The target is a TIGR02391 family protein from Actinoplanes abujensis: MTAPTPPSPALNALADRASGAGLSAAPYVRSEHYASAVFESVKAVVNRVKSMTGLDSDGVPLMNQAFSVQNPRLVLGGAGTTTERNMQAGYRELFVGAVQAIRNTSAHEPLGVMEVNEAFELLGLASLLMRLLDGAAPSS

The starting design is a 66-residue minibinder: MTKEEKLELLEELAEIIKKDAEDIERKRKELREKGYSDEEIRKALKEEVKRNKFNETEIIRYILRQ

Folding the sequences together gives this model.
Amino acid sequence: MTAPTPPSPALNALADRASGAGLSAAPYVRSEHYASAVFESVKAVVNRVKSMTGLDSDGVPLMNQAFSVQNPRLVLGGAGTTTERNMQAGYRELFVGAVQAIRNTSAHEPLGVMEVNEAFELLGLASLLMRLLDGAAPSS
Amino acid sequence: MTKEEKLELLEELAEIIKKDAEDIERKRKELREKGYSDEEIRKALKEEVKRNKFNETEIIRYILRQ
């Protein structure tokens, strides 16, 4: 017998929305919608960084500027120790990589198609980046 | 869970991730307007941020195990 883990409140809320009131009438989610949803999530991360910093740059330049180790606009845990500066640099690379990797479509793959489980994994990355921003401290 | 059901849940999860960020930013703005420091705000919102992270992760884990 496979006993399911008791549902979490978040899973129940998602199931309710999926079964109920509007989601069943939502636009069909096709393979190009996987990529679109993932790209929109990364776009939301970028827009939030712009809003939190007031910077006019975009994409990779924005992330390098916002999370600069020497002159940060957003601090992701601290700025004083060598360990903290290494973490800042490492997290900066995650933001940069998410922008580069998710905006890049391989010219050698004819698909433009993202497998659905991969899309959920990439939303996990977007979730991580958003939660890092939740804890970020502005540096003016 | 069918592929179509997973597809419908993908956009909903993306919306949840974004809405959680919007809720946090709104609350940060409200607390800053009341004069709280960045550290006080981070501490005040810490449990909600943890809960949001847990919930979003659990949704992904559940779906990927299907």

The site is mostly helical. Two binder helices lie across nonpolar target residues, including Leu14, Phe120, Leu123 and Met130, and reach charged ones such as Arg17, Arg48, Arg131 and Asp134. Every structure and binding change described here is a computational prediction rather than an observation.

## Positions 7 and 62

What happens with glutamate in place of the binder's Leu7 and leucine in place of Tyr62? The pair is expected to reduce affinity greatly. On the first helix, Leu7 packs against target Tyr34; glutamate keeps that contact, adding a hydrogen bond to it and a salt bridge to target Arg30. On the second helix, Tyr62 rests on target Leu11, whereas leucine finds no lasting partner. This variant alone cannot divide the blame.

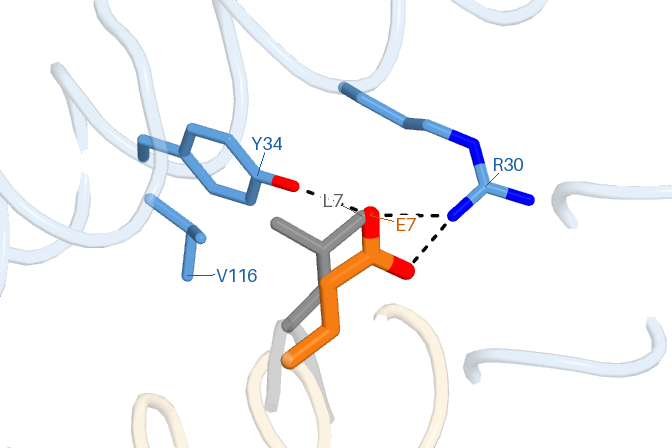
Glutamate in place of Leu7 near target Arg30, Tyr34 and Val116, with the old binder overlaid on the new pose (old side chain gray, new orange, target blue). Here and below, any dashes link polar atoms that lie close in one sampled model; some don't hold up in repeat predictions, and the text doesn't count them.

## Position 7 alone

And glutamate in place of the binder's Leu7 by itself? It is disfavored by the calculation, though less heavily, which suggests that Leu62 adds to the earlier loss. The same bonds form with target Arg30 and Tyr34, but they may not repay the cost of taking a charge out of water and removing leucine from an aromatic ring.

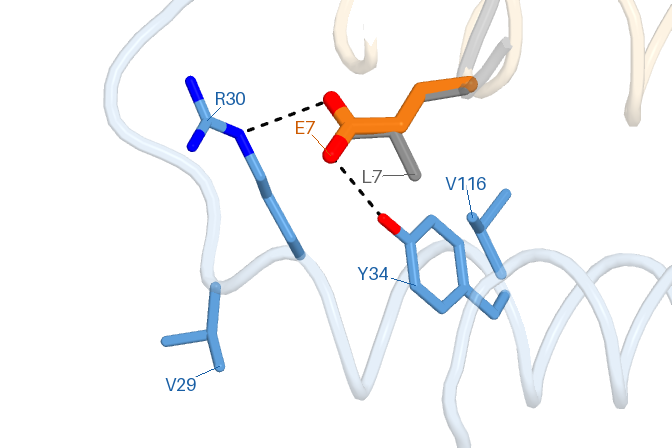
Glutamate in place of Leu7, with target Val29, Arg30, Tyr34 and Val116.

## Positions 25 and 56

How does the binder fare with histidine in place of Glu25 and alanine in place of Glu56? The variant is strongly disfavored by the calculation and has no reliable pose. In the running best, Glu25 forms a salt bridge with target Arg48, while Glu56 pairs with target Arg131 and hydrogen-bonds to Ser127. Removing both negative charges probably leaves those arginines unmatched, though neither swap is isolated.

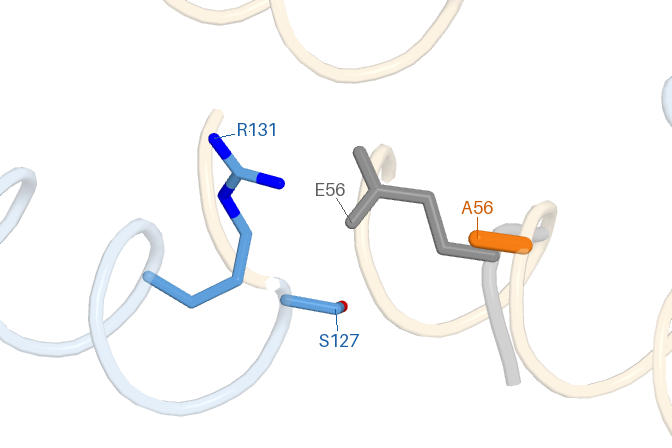
Alanine in place of Glu56, overlaid on the earlier pose beside target Ser127 and Arg131.

## Position 49

What about lysine in place of the binder's Val49? This is expected to reduce affinity sharply. Valine, on the second helix, packs against target Asp134, and with lysine the model cannot place the binder confidently. Although lysine could in principle pair with aspartate, its length or the nearby positive charge of target Arg131 may interfere.

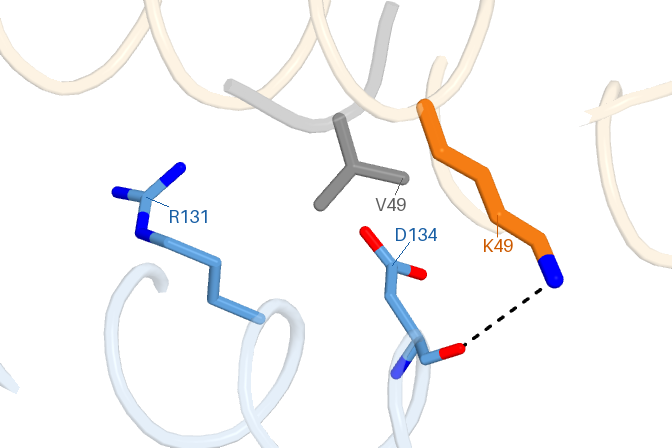
Lysine in place of Val49, with target Arg131 and Asp134.

## Position 12

What does isoleucine in place of the binder's Glu12 do? It is expected to enhance affinity, and this variant becomes the running best. Glutamate packs on target Leu14 and forms a salt bridge with Arg17. Isoleucine gives up the bridge, keeps Leu14 and reaches target Ala25, so a nonpolar side chain seems to suit this patch better. Binder Glu8 also gains target Ala25 and Val29, and binder Glu15 gains target Leu23, while binder Leu9 leaves target Ala18.

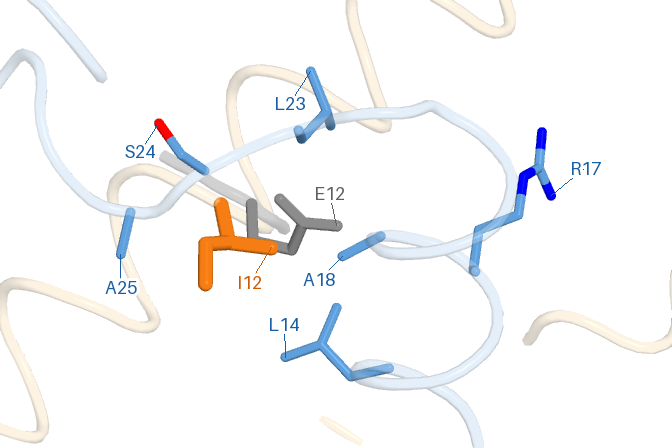
Isoleucine in place of Glu12 among target Leu14, Arg17, Ala18, Leu23 and Ala25.

## Position 21

How does leucine in place of the binder's Ala21 compare? The calculation disfavors it heavily. Alanine's methyl group, on the first helix, sits against target Arg48 and Met130. Leucine yields no trustworthy pose, plausibly because there is too little room for it.

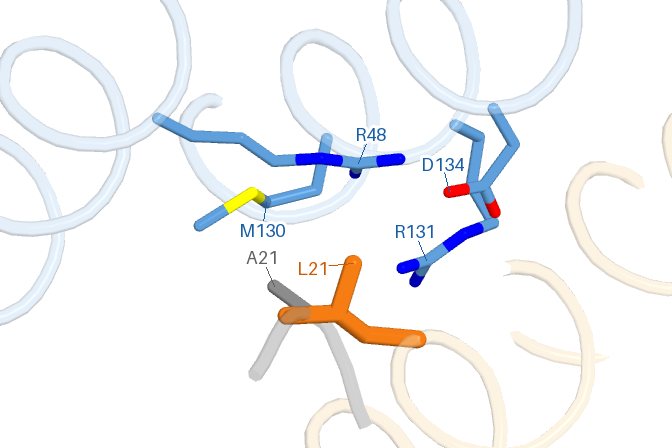
Leucine in place of Ala21, with target Arg48, Met130, Arg131 and Asp134.

## Position 25 alone

What follows from alanine in place of the binder's Glu25? The swap is expected to reduce affinity by a wide margin. Glutamate packs against target Arg48 and Met52 and forms a salt bridge with the arginine; alanine only grazes target Ser51. Binder Ile24 picks up Arg48 but cannot balance its charge, and contacts further along the helix slip, including binder Leu10 with target Ala37. This salt bridge appears to matter, unlike the one at position 12.

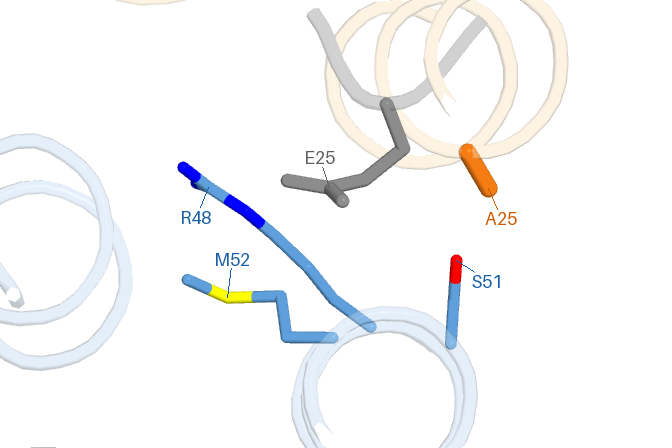
Alanine in place of Glu25, with target Arg48, Ser51 and Met52.

## Position 21 again

And valine in place of the binder's Ala21? It is strongly disfavored by the calculation. Valine still touches target Arg48 and Met130, but binder Ile17 loses Met130, and binder Glu8 loses target Ala25 and Val29. Together with the leucine result, this suggests that extra bulk here nudges the helix out of position.

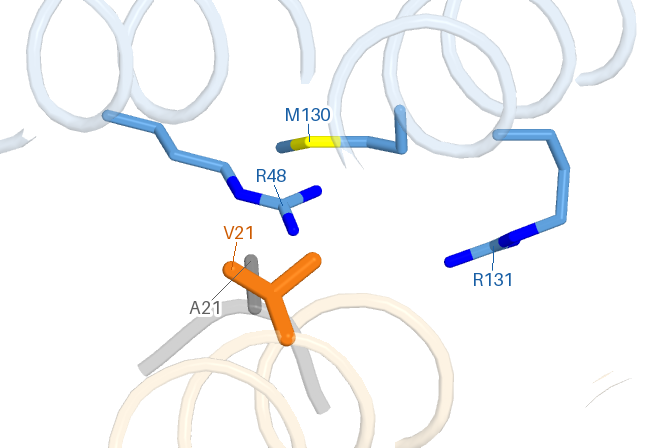
Valine in place of Ala21, with target Arg48, Met130 and Arg131.

## Position 13

What changes with isoleucine in place of the binder's Leu13? The swap is expected to reduce affinity. Like leucine, isoleucine packs on target Phe120 and Leu123, and it adds target Leu14. Binder Lys6 gains Phe120, while binder Glu8 loses target Ala25. These contacts do not explain the loss; branching next to the backbone may simply fit less well.

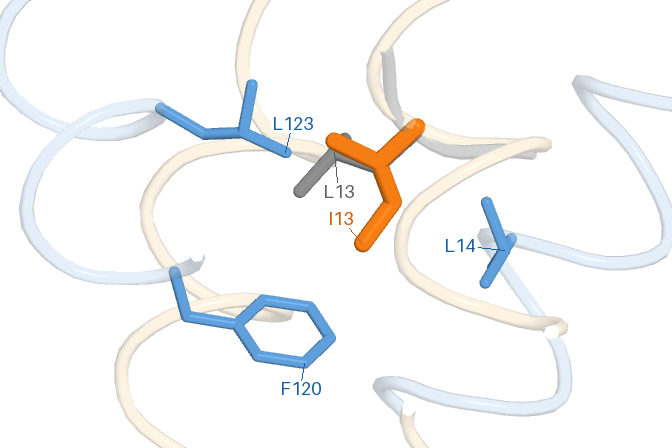
Isoleucine in place of Leu13, with target Leu14, Phe120 and Leu123.

## Positions 8 and 62

What comes of proline in place of the binder's Glu8 and threonine in place of Tyr62? The pair is favored by the calculation, and both swaps join Ile12 in the running best. Glu8 packs on target Ala25 and Val29, whereas proline just brushes Val29. Tyr62 lies on target Ser8 and Leu11, while threonine meets target Ala10. Binder Lys3 gains target Val116 and binder Ile12 gains target Ala18, though binder Leu64 leaves target Glu121. The helices may settle differently, but the contacts give no clear reason, and neither swap can take sole credit.

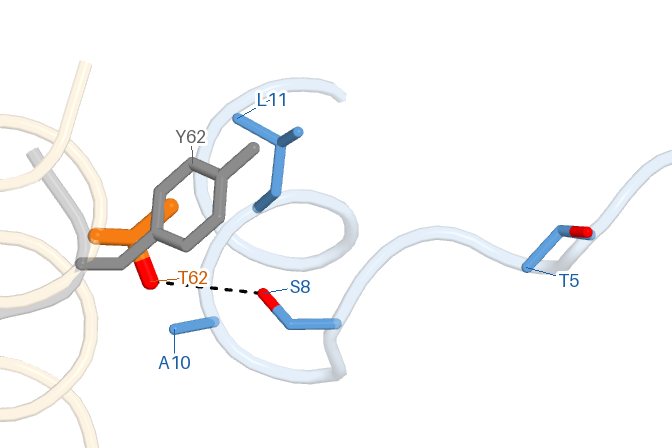
Threonine in place of Tyr62, with target Thr5, Ser8, Ala10 and Leu11.

## Positions 11 and 64

How does the calculation treat leucine in place of the binder's Glu11 and tyrosine in place of Leu64? It disfavors the combination. Glu11 packs on target Tyr28, but leucine only skims target Ala37. Leu64 rests on target Asn117; tyrosine hydrogen-bonds to that residue's backbone and to target Glu121. Meanwhile, binder Leu7 leaves target Val116, and binder Ile17 loses a backbone hydrogen bond to target Arg131. The new bonds apparently fail to offset the losses, whichever swap causes them.

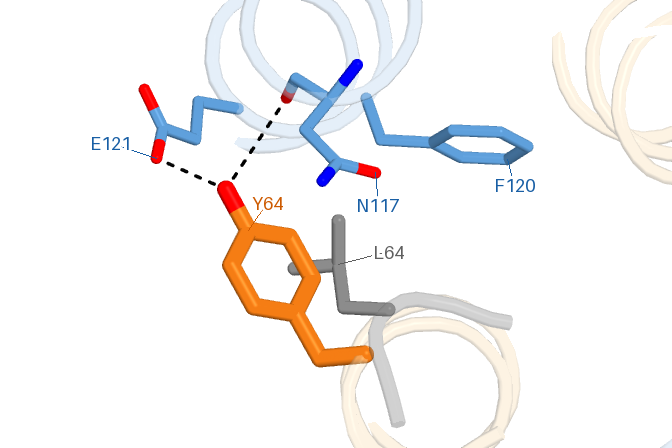
Tyrosine in place of Leu64, with target Asn117, Phe120 and Glu121.

## Positions 9 and 28

What about glutamine in place of the binder's Leu9 and lysine in place of Arg28? Together they are expected to reduce affinity substantially. Leu9 packs on target Leu14 and Phe120, and the polar glutamine keeps only Leu14. Lysine preserves arginine's hydrogen bonds to the backbone of target Leu133 and Asp134 but brings its positive charge close to target Arg48. Lost packing, repulsion or both could be responsible.

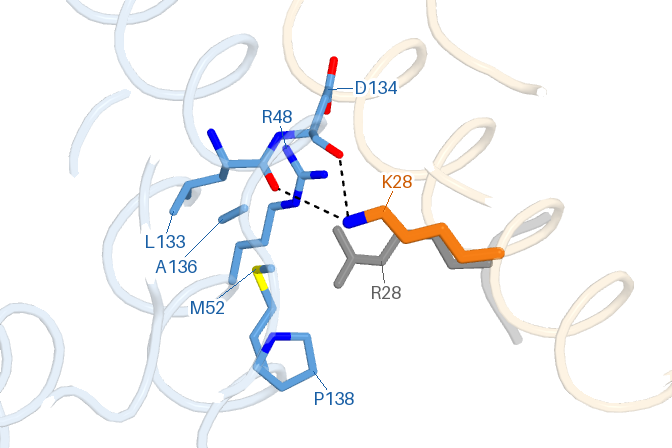
Lysine in place of Arg28, with target Arg48, Met52, Leu133 and Asp134.

## Positions 14 and 60

What is the effect of phenylalanine in place of the binder's Ala14 and glutamine in place of Ile60? The calculation heavily disfavors this variant and settles on no dependable pose. In the running best, Ala14 lies against target Leu123, and Ile60 against target Phe120. A large ring could crowd the first contact and a polar amide could spoil the second, but their effects cannot be separated.

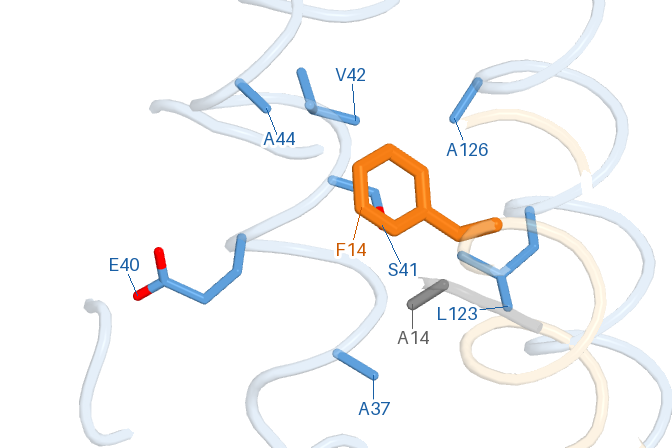
Phenylalanine in place of Ala14, overlaid on the earlier pose near target Ala37, Ser41, Leu123 and Ala126.

## Position 13 again

How does lysine in place of the binder's Leu13 fare? It is expected to reduce affinity markedly. Leucine's packing on target Phe120 and Leu123 gives way to an uncertain pose, probably because a charge is costly to bury there. Given the isoleucine result, this spot seems sensitive to shape as well as polarity.

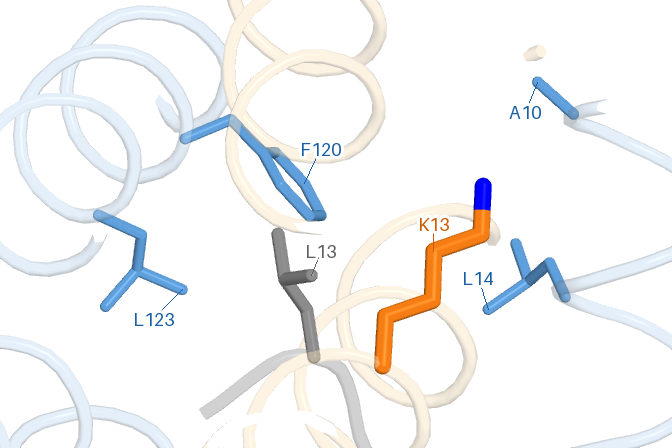
Lysine in place of Leu13, overlaid on the earlier pose with target Ala10, Leu14, Phe120 and Leu123.

## Position 28 alone

What happens with serine in place of the binder's Arg28? The swap is strongly disfavored by the calculation. Arginine hydrogen-bonds to the backbone of target Leu133 and Asp134, while the short serine makes no consistent contact. Some contacts appear elsewhere, but binder Ile17 loses target Leu123 and Ser127, and binder Ile12 loses target Ala18. Arginine's reach may help hold the whole helix in place.

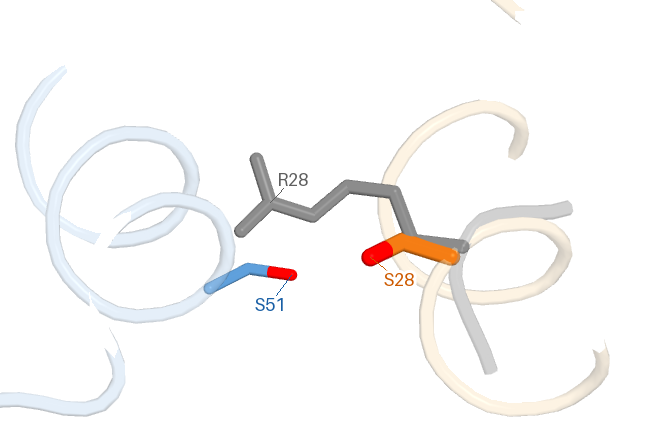
Serine in place of Arg28, with target Ser51 and the old binder overlaid on the new pose.

## Positions 10 and 42

And valine in place of the binder's Leu10, with glutamine in place of Arg42? The pair is expected to reduce affinity greatly, and no credible pose emerges. Leu10 nestles among target Ala37, Ala119, Phe120 and Leu123, whereas Arg42 hardly reaches target Gly135. Shortening the leucine is the likelier cause, although it is not tested alone.

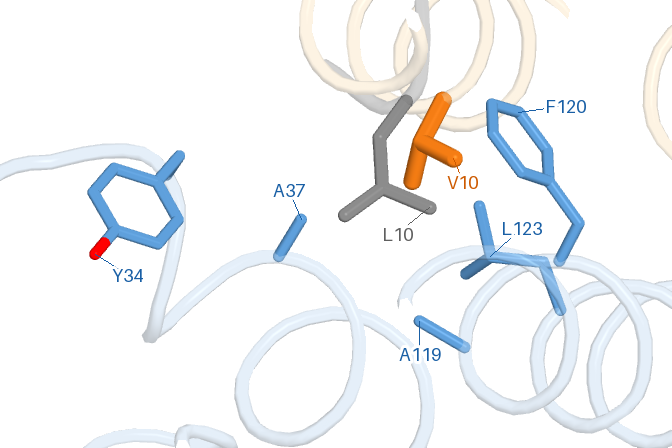
Valine in place of Leu10, overlaid on the earlier pose with target Tyr34, Ala37, Ala119, Phe120 and Leu123.

## What this target wants

The best design overall carries Pro8, Ile12 and Thr62. It has a confidently modelled interface and is strongly favored over the start: MTKEEKLPLLEILAEIIKKDAEDIERKRKELREKGYSDEEIRKALKEEVKRNKFNETEIIRTILRQ

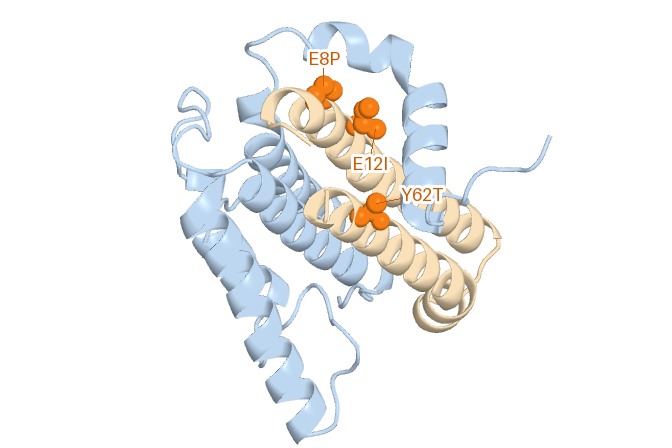
The final complex, with the target pale blue, the binder pale orange and side chains that differ from the start as orange spheres.

The predictions favor a close-fitting nonpolar face over target Leu14, Phe120 and Leu123. That means leucine at binder position 13, isoleucine at 12 and, on evidence from paired swaps, leucines at 9 and 10 and isoleucine at 60. Leucine is also preferred to glutamate at 7, beside target Tyr34. Binder position 21 does best as alanine, and 14 probably needs to stay small too. Pro8 and Thr62 are supported only as a pair.

Among polar binder residues, the predictions favor Glu25 opposite target Arg48, Arg28 reaching the backbone of target Leu133 and Asp134, and, less certainly, Glu56 beside target Ser127 and Arg131. They weigh against extra bulk at binder position 21, lysine at 13 or 49, and assuming that a new hydrogen bond or salt bridge will make up for a poorer fit.